# Shaping a nanobody against a RelE/ParE family toxin

The target is a RelE/ParE family toxin from a type II toxin-antitoxin system in Bacillota. The binder is a 112-residue nanobody with three binding loops, CDR1 to CDR3.

Target sequence: MNNSYNISLTKKAEKFIKKQNRDTQKRIIKAIIELPEGDVKKLKGMDEIYRLRVGDFRVLFEKNDKELMIIIVEIGNRGQIYK

Starting nanobody: EVQLVESGGGLVQAGGSLRLSCVASGIDLKDRLMAWYRQPPGNERDWVATIGPGILKYADSVKGRFTVSRDNAKNTLYLQMNSLEPEDTATYYCWDPLLEIWGQGTLVTVSS

Computed backbone of the complex, before any changes:
């Protein structure tokens, strides 16, 4: 149940999503809409900064529980482990 | 290949200043969330500071003394450390949380 948070994206995050193929866009957007659910981890020591994992992609976001706001700060590809 | 290379560490007297650099290659630091951590001898890595879009945060132990900044033209992240104390002695690392990539670290030793 993620419809209790207002979710916004930075321009950089939007641009990243738009560069992906259609299936990847759908997968990332679905995972974002479901926030704060999913493969979420709070980054050690950082206040209010979290990472959502979507396959090889990582979504960094700020979550403010008091204002019920999530800001998608950055999205990137972790890269291949076997590289 | 993505690499982060810290430099600027050294031996400094208490009350002194140092500026650390983290030069990035393979990624663009502009508007990127980045962090500094430090690892005191024999201890775990501790968070120091975070810089990102609309984000500038410091650990309580360094507030007012340390300043993080970046130079987009040089693709370099900086940590300006003033009023250094012996407790600031540590290896300092820059970190890219998105790719989970650490630099190699630069040693700062603050003598009394």
């Amino acid at each position: 149940m993620n419809n209790s948070y207002n979710i916004s994206l930075t321009k950089k995050a939007e641009k990243f999503i738009k560069k992906q193929n259609r299936d990847t866009q759908k997968r990332i957007i679905k995972a974002i809409i479901e926030l704060p659910e999913g493969d979420v981890k709070k980054l050690k020591g950082m206040d209010e900064i979290y990472r959502l994992r979507v396959g090889d992609f990582r979504v960094l976001f700020e979550k403010n529980d008091k204002e019920l706001m999530i800001i998608i700060v950055e999205i990137g590809n972790r890269g291949q482990i076997y590289k | 290949e993505v690499q982060l290379v810290e430099s600027g560490g050294g031996l400094v007297q208490a009350g002194g200043s140092l500026r650390l650099s983290c030069v990035a290659s393979g990624i663009d630091l502009k508007d990127r969330l980045m962090a500094w951590y430090r690892q005191p001898p024999g201890n775990e890595r501790d968070w120091v500071a975070t810089i990102g879009p609309g984000i500038l945060k410091y650990a309580d132990s360094v507030k007012g003394r340390f300043t993080v900044s970046r130079d987009n033209a040089k693709n370099t992240l900086y940590l300006q450390m003033n009023s250094l104390e012996p407790e600031d002695t540590a290896t300092y690392y820059c970190w890219d949380p998105l790719l989970e990539i650490w630099g190699q670290g630069t040693l700062v030793t603050v003598s009394s």

The site on the toxin spans strands carrying Ile49, Leu60 and Val73, alongside the charged Arg58, Glu62 and Glu74. A loop contributes Leu43 through Glu48, and a helix contributes Lys12. Numbering runs sequentially along each chain, with no antibody scheme.

All structures and binding changes here come from computation, not experiment. Each mutant is built from and compared with the parent, the best design so far.

## CDR1 and its neighbours on the strands

The first mutant combines Gly26Tyr, Leu33Phe and Leu98Ile. Gly26 has no steady contact, Leu33 rests on toxin Met46, Ile49 and Val73, and Leu98 lies against toxin Arg58, Leu60 and Glu74 through Gly76. Does it bind more tightly or more loosely?

Result: More tightly, by prediction, and it becomes the parent. Phe33 covers toxin Leu43, Met46, Ile49 and Leu60, keeping a backbone hydrogen bond to Glu74. Ile98 meets toxin Leu60 and Gly76, while Tyr26 grazes toxin Tyr82. The phenyl ring may fill the hydrophobic patch better, though this mutant alone cannot assign credit.

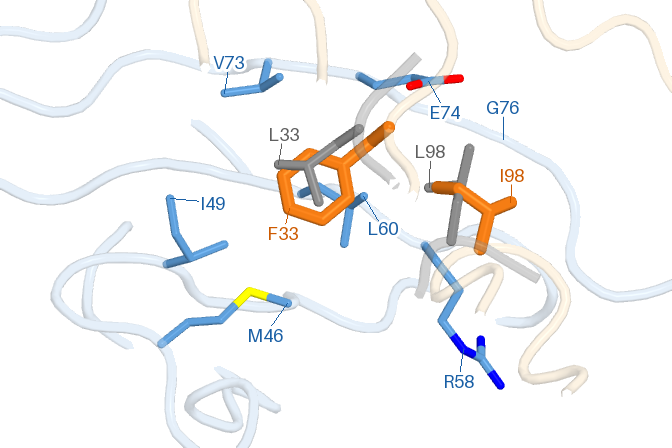
Leu98Ile and Leu33Phe, with old side chains gray, new ones orange and toxin residues, including Met46, Ile49 and Leu60, blue. Here and below, any dashes link polar atoms that lie close in one sampled model; the text goes by what most predictions agree on, which may be fewer bonds.

Asp28 has no steady contact with the toxin. Does Asp28Thr weaken or strengthen the association?

Result: It is predicted to weaken it. Thr28 finds no partner either, but the backbone of binder Lys30 loses its hydrogen bond to toxin Lys12. Aspartate may help hold the loop in shape.

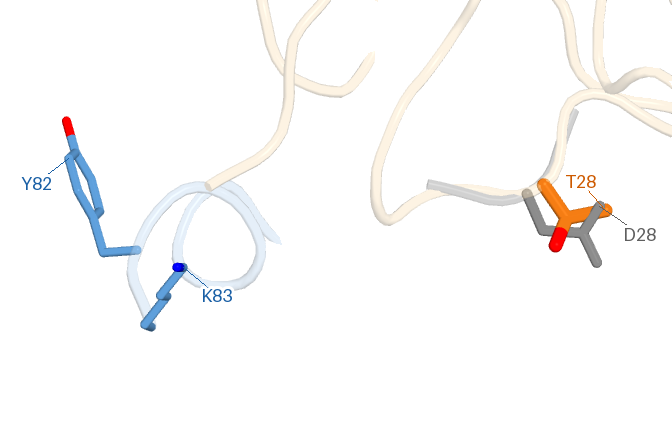
Asp28Thr with toxin Tyr82 and Lys83.

Phe33Leu removes the ring lying on toxin Leu43, Met46, Ile49 and Leu60. Should this reversal keep, gain or lose binding?

Result: It is expected to lose binding. Leu33 retains toxin Ile49, Leu60 and the bond to Glu74, but gives up Leu43 and Met46. This isolates position 33 and suggests that the broader aromatic side chain bridges the toxin's loop and strands better.

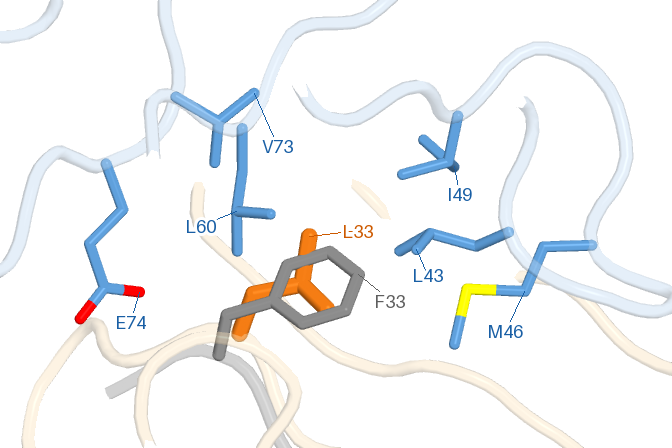
Phe33Leu among toxin Leu43, Met46, Ile49 and Leu60.

Ile27 grazes toxin Tyr82, the Asp31 backbone bonds to toxin Lys12, and Thr50 rests on toxin Met46. Is binding tighter or looser with Ile27Val, Asp31Tyr and Thr50Ser?

Result: Looser, in the model. Val27 has no steady contact, Tyr31 only brushes toxin Lys12 and Glu74, and Ser50 hardly reaches Met46. Binder Phe33 and Trp95 also lose toxin Leu43. Both the missing bond and the thinner packing could contribute.

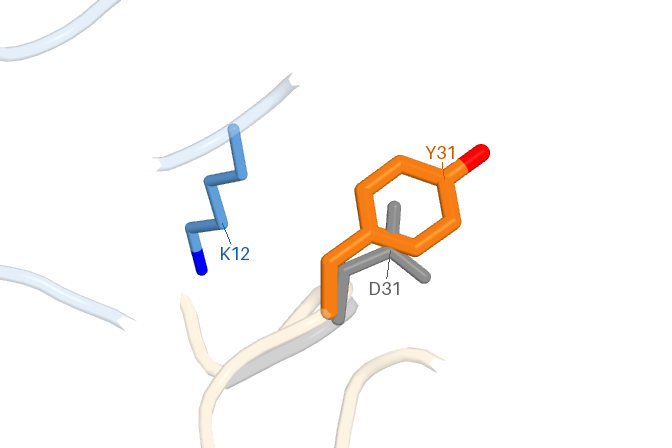
Asp31Tyr beside toxin Lys12.

Lys30 hydrogen-bonds to toxin Lys12 through its backbone. Does reversing its charge with Lys30Asp weaken or strengthen the association?

Result: The computed association strengthens, and Asp30 joins the parent. The backbone bond stays, binder Pro53 gains toxin Lys12, and binder Lys57 gains toxin Ile49, although binder Arg32 loses its salt bridge to Glu74. A negative charge probably suits the surroundings of Lys12 better than another positive one.

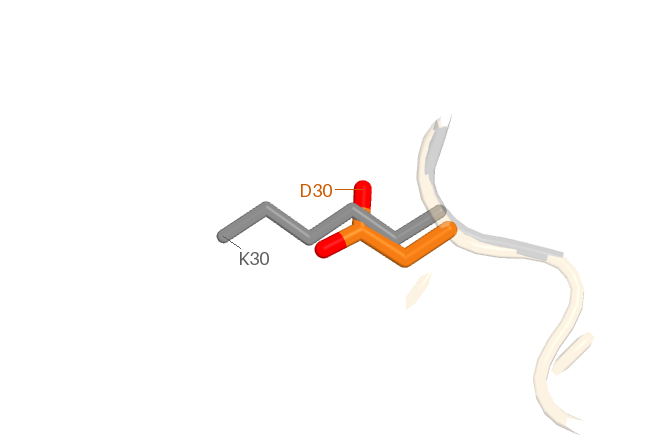
Lys30Asp, with no toxin residue close enough to draw.

Arg32 now only skims toxin Lys12 and Glu74. Will Arg32Leu keep, gain or lose binding?

Result: A large loss is predicted. Leu32 grazes Glu74, and binder Ile98 gains toxin Arg58, but contacts from elsewhere on the binder to toxin Leu43, Lys44 and Ile49 drop away. Arginine may support the loop or offer useful charge near Glu74, so sparse contact need not make a residue dispensable.

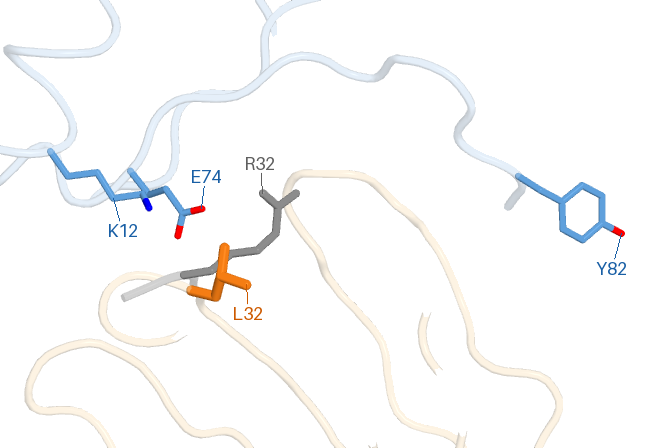
Arg32Leu with toxin Lys12, Glu74 and Tyr82.

## The rim and the Met46 patch

In CDR3, Leu99 lightly touches toxin Asn77 and Arg78. Does Leu99Tyr bind more tightly or more loosely than the parent?

Result: More loosely, the prediction says. Tyr99 settles against toxin Gln80, while binder Lys57 loses toxin Ile49. The new contact at the rim may come at the expense of fit elsewhere.

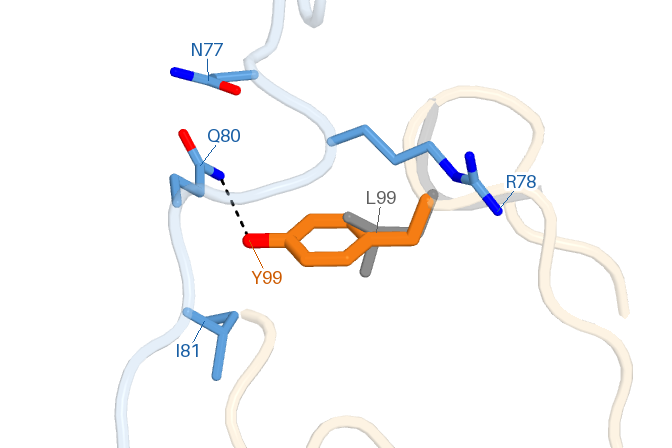
Leu99Tyr near toxin Asn77, Arg78, Gln80 and Ile81.

Ala35 brushes toxin Met46, Thr50 sits against it, and Ile98 contacts toxin Leu60, Glu74 and Gly76. Do Ala35Phe, Thr50Gln and Ile98Val together weaken or strengthen the association?

Result: They weaken the predicted association greatly. The nanobody cannot be placed reliably, so its new contacts are unknown. Two larger side chains might crowd Met46, but trimming position 98 could also matter.

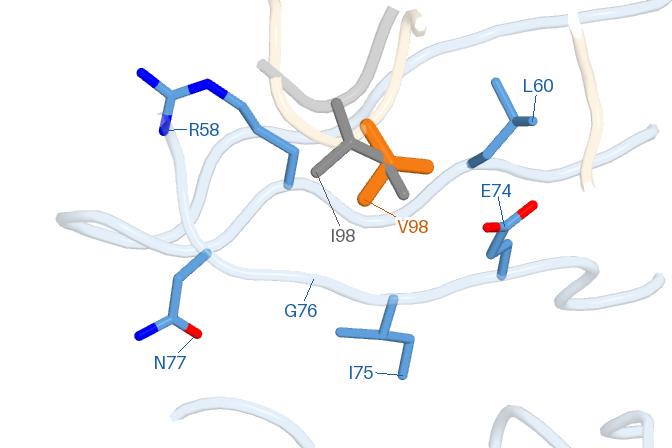
Ile98Val with toxin Arg58, Leu60, Glu74 and Gly76.

## Around toxin Lys12 and Val73

Ile27 makes no lasting toxin contact in this parent. Is Ile27Tyr likely to keep, gain or lose binding?

Result: It is expected to lose binding. Tyr27 also lacks a steady partner. Binder Asp31 and Arg32 gain salt bridges to toxin Lys12 and Glu74, respectively, but the Asp30 and Asp31 backbones stop bonding to Lys12. CDR1 may have shifted in a way that new charge pairs cannot offset.

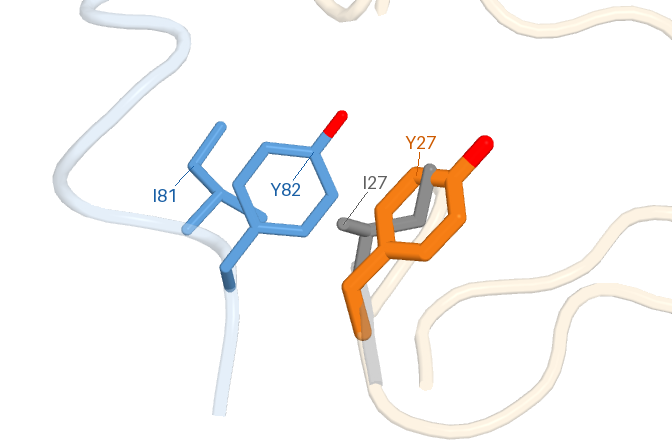
Ile27Tyr with toxin Ile81 and Tyr82.

Asp31 supplies one of those backbone bonds to toxin Lys12. Does Asp31Trp tighten or loosen binding?

Result: Modelled binding loosens. Trp31 loses the bond and merely skims toxin Lys12 and Glu74, as tyrosine did. A bulky ring here seems to keep the backbone from sitting where it can bond.

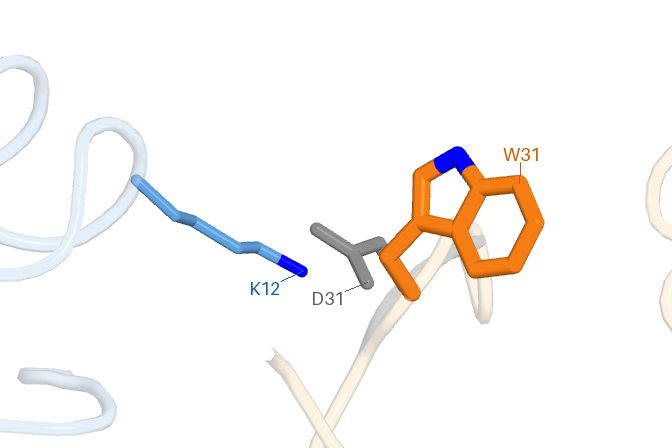
Asp31Trp beside toxin Lys12.

In CDR2, Pro53 nestles against toxin Thr10, Lys12 and Val73. Does Pro53Leu weaken or strengthen the association?

Result: It weakens it sharply in the prediction. Leu53 holds no steady contact, and binder Asp31, Phe33 and Thr50 lose toxin Lys12, Leu43 and Met46, respectively. Proline restricts the backbone, and its compact ring probably sets a turn that helps neighbouring residues seat.

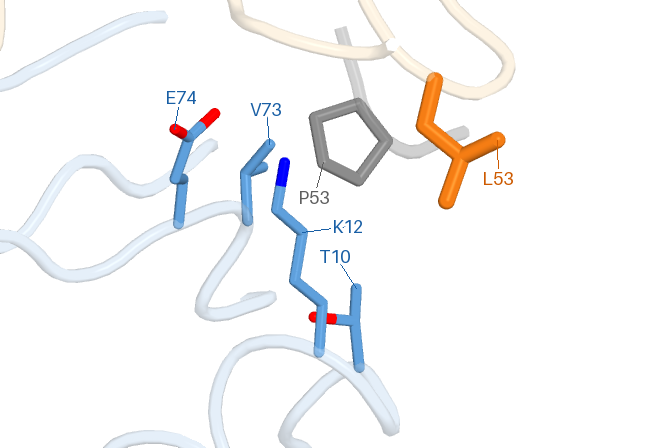
Pro53Leu with toxin Thr10, Lys12, Val73 and Glu74.

Tyr26Trp, Pro53Val and Ile98Leu change a residue with no steady contact, that same proline, and the isoleucine on toxin Leu60, Glu74 and Gly76. Should the combination keep, gain or lose binding?

Result: A large loss is expected. Trp26 finds no partner and Val53 only grazes toxin Thr10 and Val73, although Leu98 adds toxin Arg58 and Ile75. Losing the proline is a plausible cause given Pro53Leu, but the three effects are not separated here.

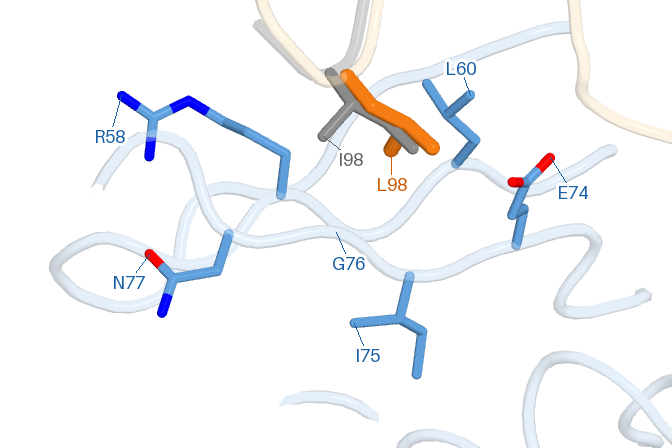
Ile98Leu against toxin Arg58, Leu60 and Glu74 through Asn77.

## The charged borders

Lys57 lies on toxin Ile49 and forms a salt bridge with toxin Glu62. Does Lys57Arg bind more tightly or more loosely?

Result: Neither; predicted binding is about the same, and the parent keeps lysine. Arg57 preserves the salt bridge and bonds to the backbone of toxin Asp47, while binder Pro53 loses toxin Lys12. Either long, positive side chain appears to serve.

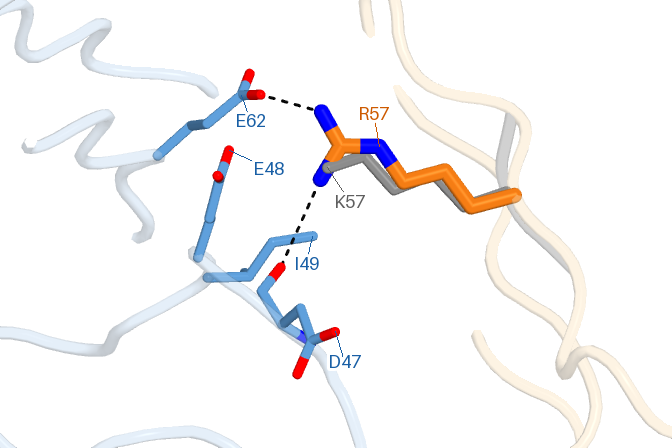
Lys57Arg with toxin Asp47, Glu48, Ile49 and Glu62.

Ile27 has no steady partner, Arg32 skims toxin Lys12 and Glu74, and Lys57 pairs with toxin Glu62. Do Ile27Leu, Arg32Tyr and Lys57His weaken or strengthen the association?

Result: The computed association is far weaker, with no dependable arrangement of the complex. Removing two positive charges near toxin glutamates may contribute, since histidine is mostly neutral at physiological pH, but there are no reliable contacts to check.

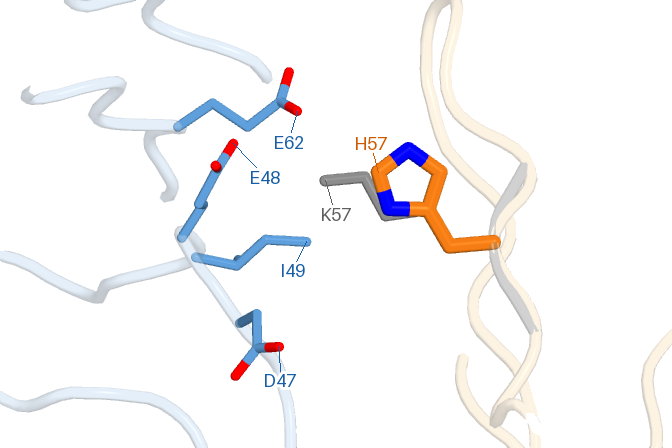
Lys57His laid onto the parent's pose, near toxin Asp47, Glu48, Ile49 and Glu62.

In CDR3, Glu100 forms salt bridges with toxin Arg51, Arg58 and Arg78. Will Glu100Pro keep, gain or lose binding?

Result: It is predicted to gain binding, and Pro100 is carried forward. Proline has no steady toxin contact, but neighbouring Leu99 gains a backbone-to-backbone hydrogen bond with toxin Gly79. A stiffer loop may present that backbone better. Exposed salt bridges can also be worth less than they look, because charged groups must shed water to pair.

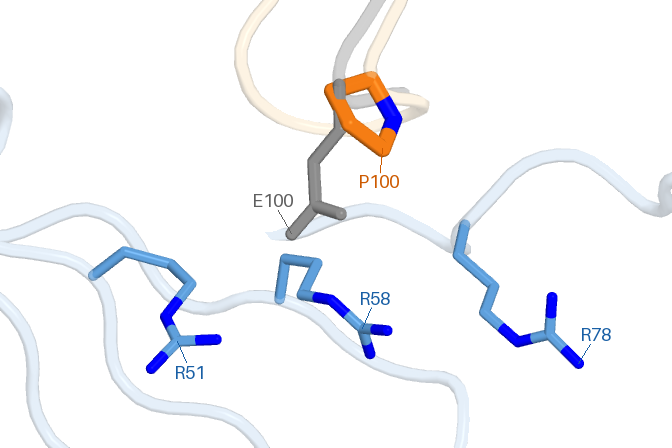
Glu100Pro with toxin Arg51, Arg58 and Arg78.

## Across the hydrophobic centre

The Asp31 and Leu99 backbones bond to toxin Lys12 and Gly79, and Phe33 covers the central hydrophobic patch. Is binding tighter or looser with Asp31Glu, Phe33Ser and Leu99Ala?

Result: Looser, by prediction. All three keep their backbone bonds, Glu31 leans on Lys12, and Ser33 adds a hydrogen bond to toxin Glu74. However, the ring's packing is gone, and binder Ile98 loses toxin Leu60. An extra polar contact probably cannot replace that buried surface.

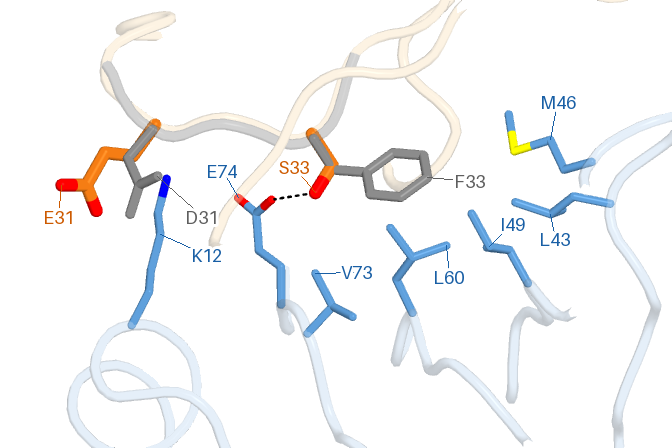
Phe33Ser and Asp31Glu with toxin Lys12, Leu43, Met46, Ile49, Leu60 and Glu74.

Ile55 in CDR2 fits against toxin Ile49, Glu62 and Val73. Does Ile55Pro weaken or strengthen the association?

Result: It greatly weakens the modelled association. Pro55 makes no steady contact, binder Pro53 loses toxin Thr10, and binder Lys57 loses toxin Ile49. Proline here likely removes useful hydrophobic reach and distorts the loop.

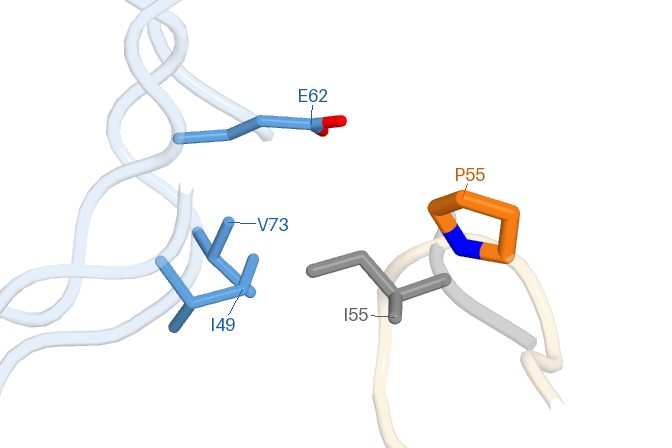
Ile55Pro with toxin Ile49, Glu62 and Val73.

Asp30 bonds to toxin Lys12, while Phe33 and Pro97 share toxin Leu43 and Leu60. Should Asp30Tyr, Phe33Ile and Pro97Gln keep, gain or lose binding?

Result: A large loss is predicted, and the nanobody's placement becomes uncertain. The mutant removes two previously favored residues and puts a polar group by two leucines. Any of these changes could contribute.

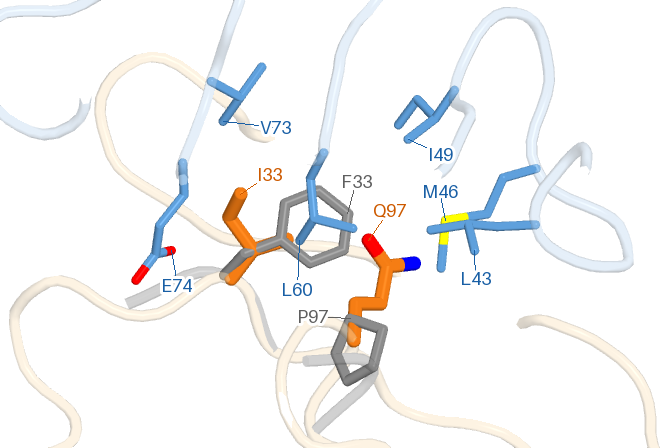
Phe33Ile and Pro97Gln laid onto the parent's pose, with toxin Leu43, Met46, Ile49 and Leu60.

Pro97Ile changes only the residue resting on toxin Leu43 and Leu60, to another nonpolar one. Does it bind more tightly or more loosely?

Result: Far more loosely, in the prediction, with no trustworthy pose to inspect. Hydrophobicity alone seems insufficient, and proline's shape or backbone constraint may be what CDR3 needs.

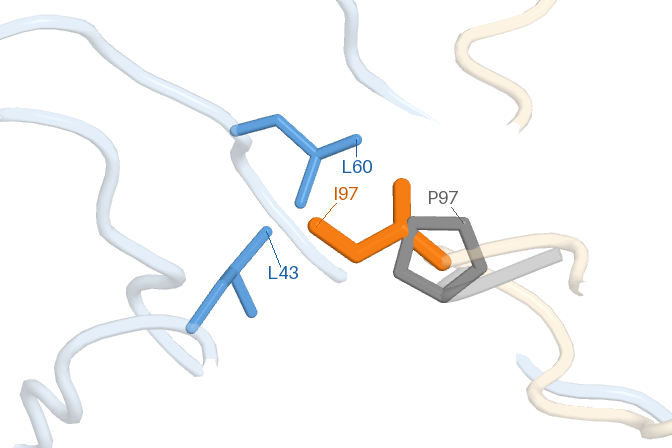
Pro97Ile laid onto the parent's pose, beside toxin Leu43 and Leu60.

## The whole interface

The best design carries Gly26Tyr, Lys30Asp, Leu33Phe, Leu98Ile and Glu100Pro. It is predicted to bind far better than the starting nanobody, with a confidently modelled interface.

Final sequence: EVQLVESGGGLVQAGGSLRLSCVASYIDLDDRFMAWYRQPPGNERDWVATIGPGILKYADSVKGRFTVSRDNAKNTLYLQMNSLEPEDTATYYCWDPILPIWGQGTLVTVSS

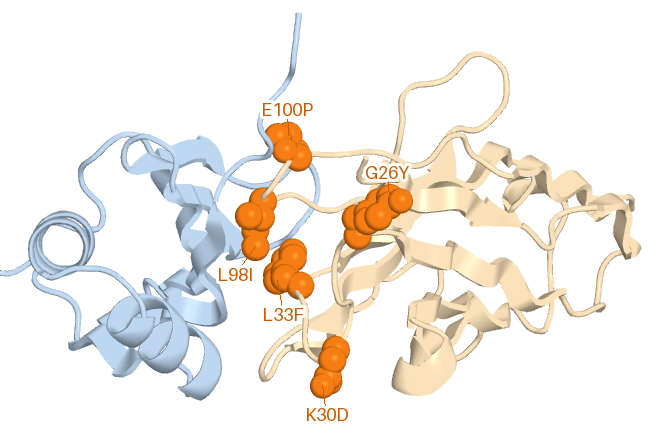
The final complex, with the toxin pale blue, the nanobody pale orange and side chains that differ from the start as orange spheres.

The predictions favor a well-covered hydrophobic centre. Binder Phe33 spans toxin Leu43, Met46, Ile49 and Leu60 and does better than leucine. Binder Ile55 and Ile98 extend the cover along the strands, while Tyr37, Trp47, Thr50 and Trp95 of the binder surround toxin Met46. The individual benefits of Tyr26 and Ile98 remain unproven.

At the edges, they favor backbone hydrogen bonds from binder positions 30 and 31 to toxin Lys12, from 33 to Glu74, and from 99 to Gly79. The preferred binder side chains are aspartate at 28, 30 and 31, arginine at 32, and lysine or arginine at 57, facing toxin Glu62.

Proline is favored at binder positions 53, 97 and 100, but strongly disfavored at 55. The predictions also argue against aromatic rings at 27, 31 and 99, and against trading backbone hydrogen bonds for extra salt bridges.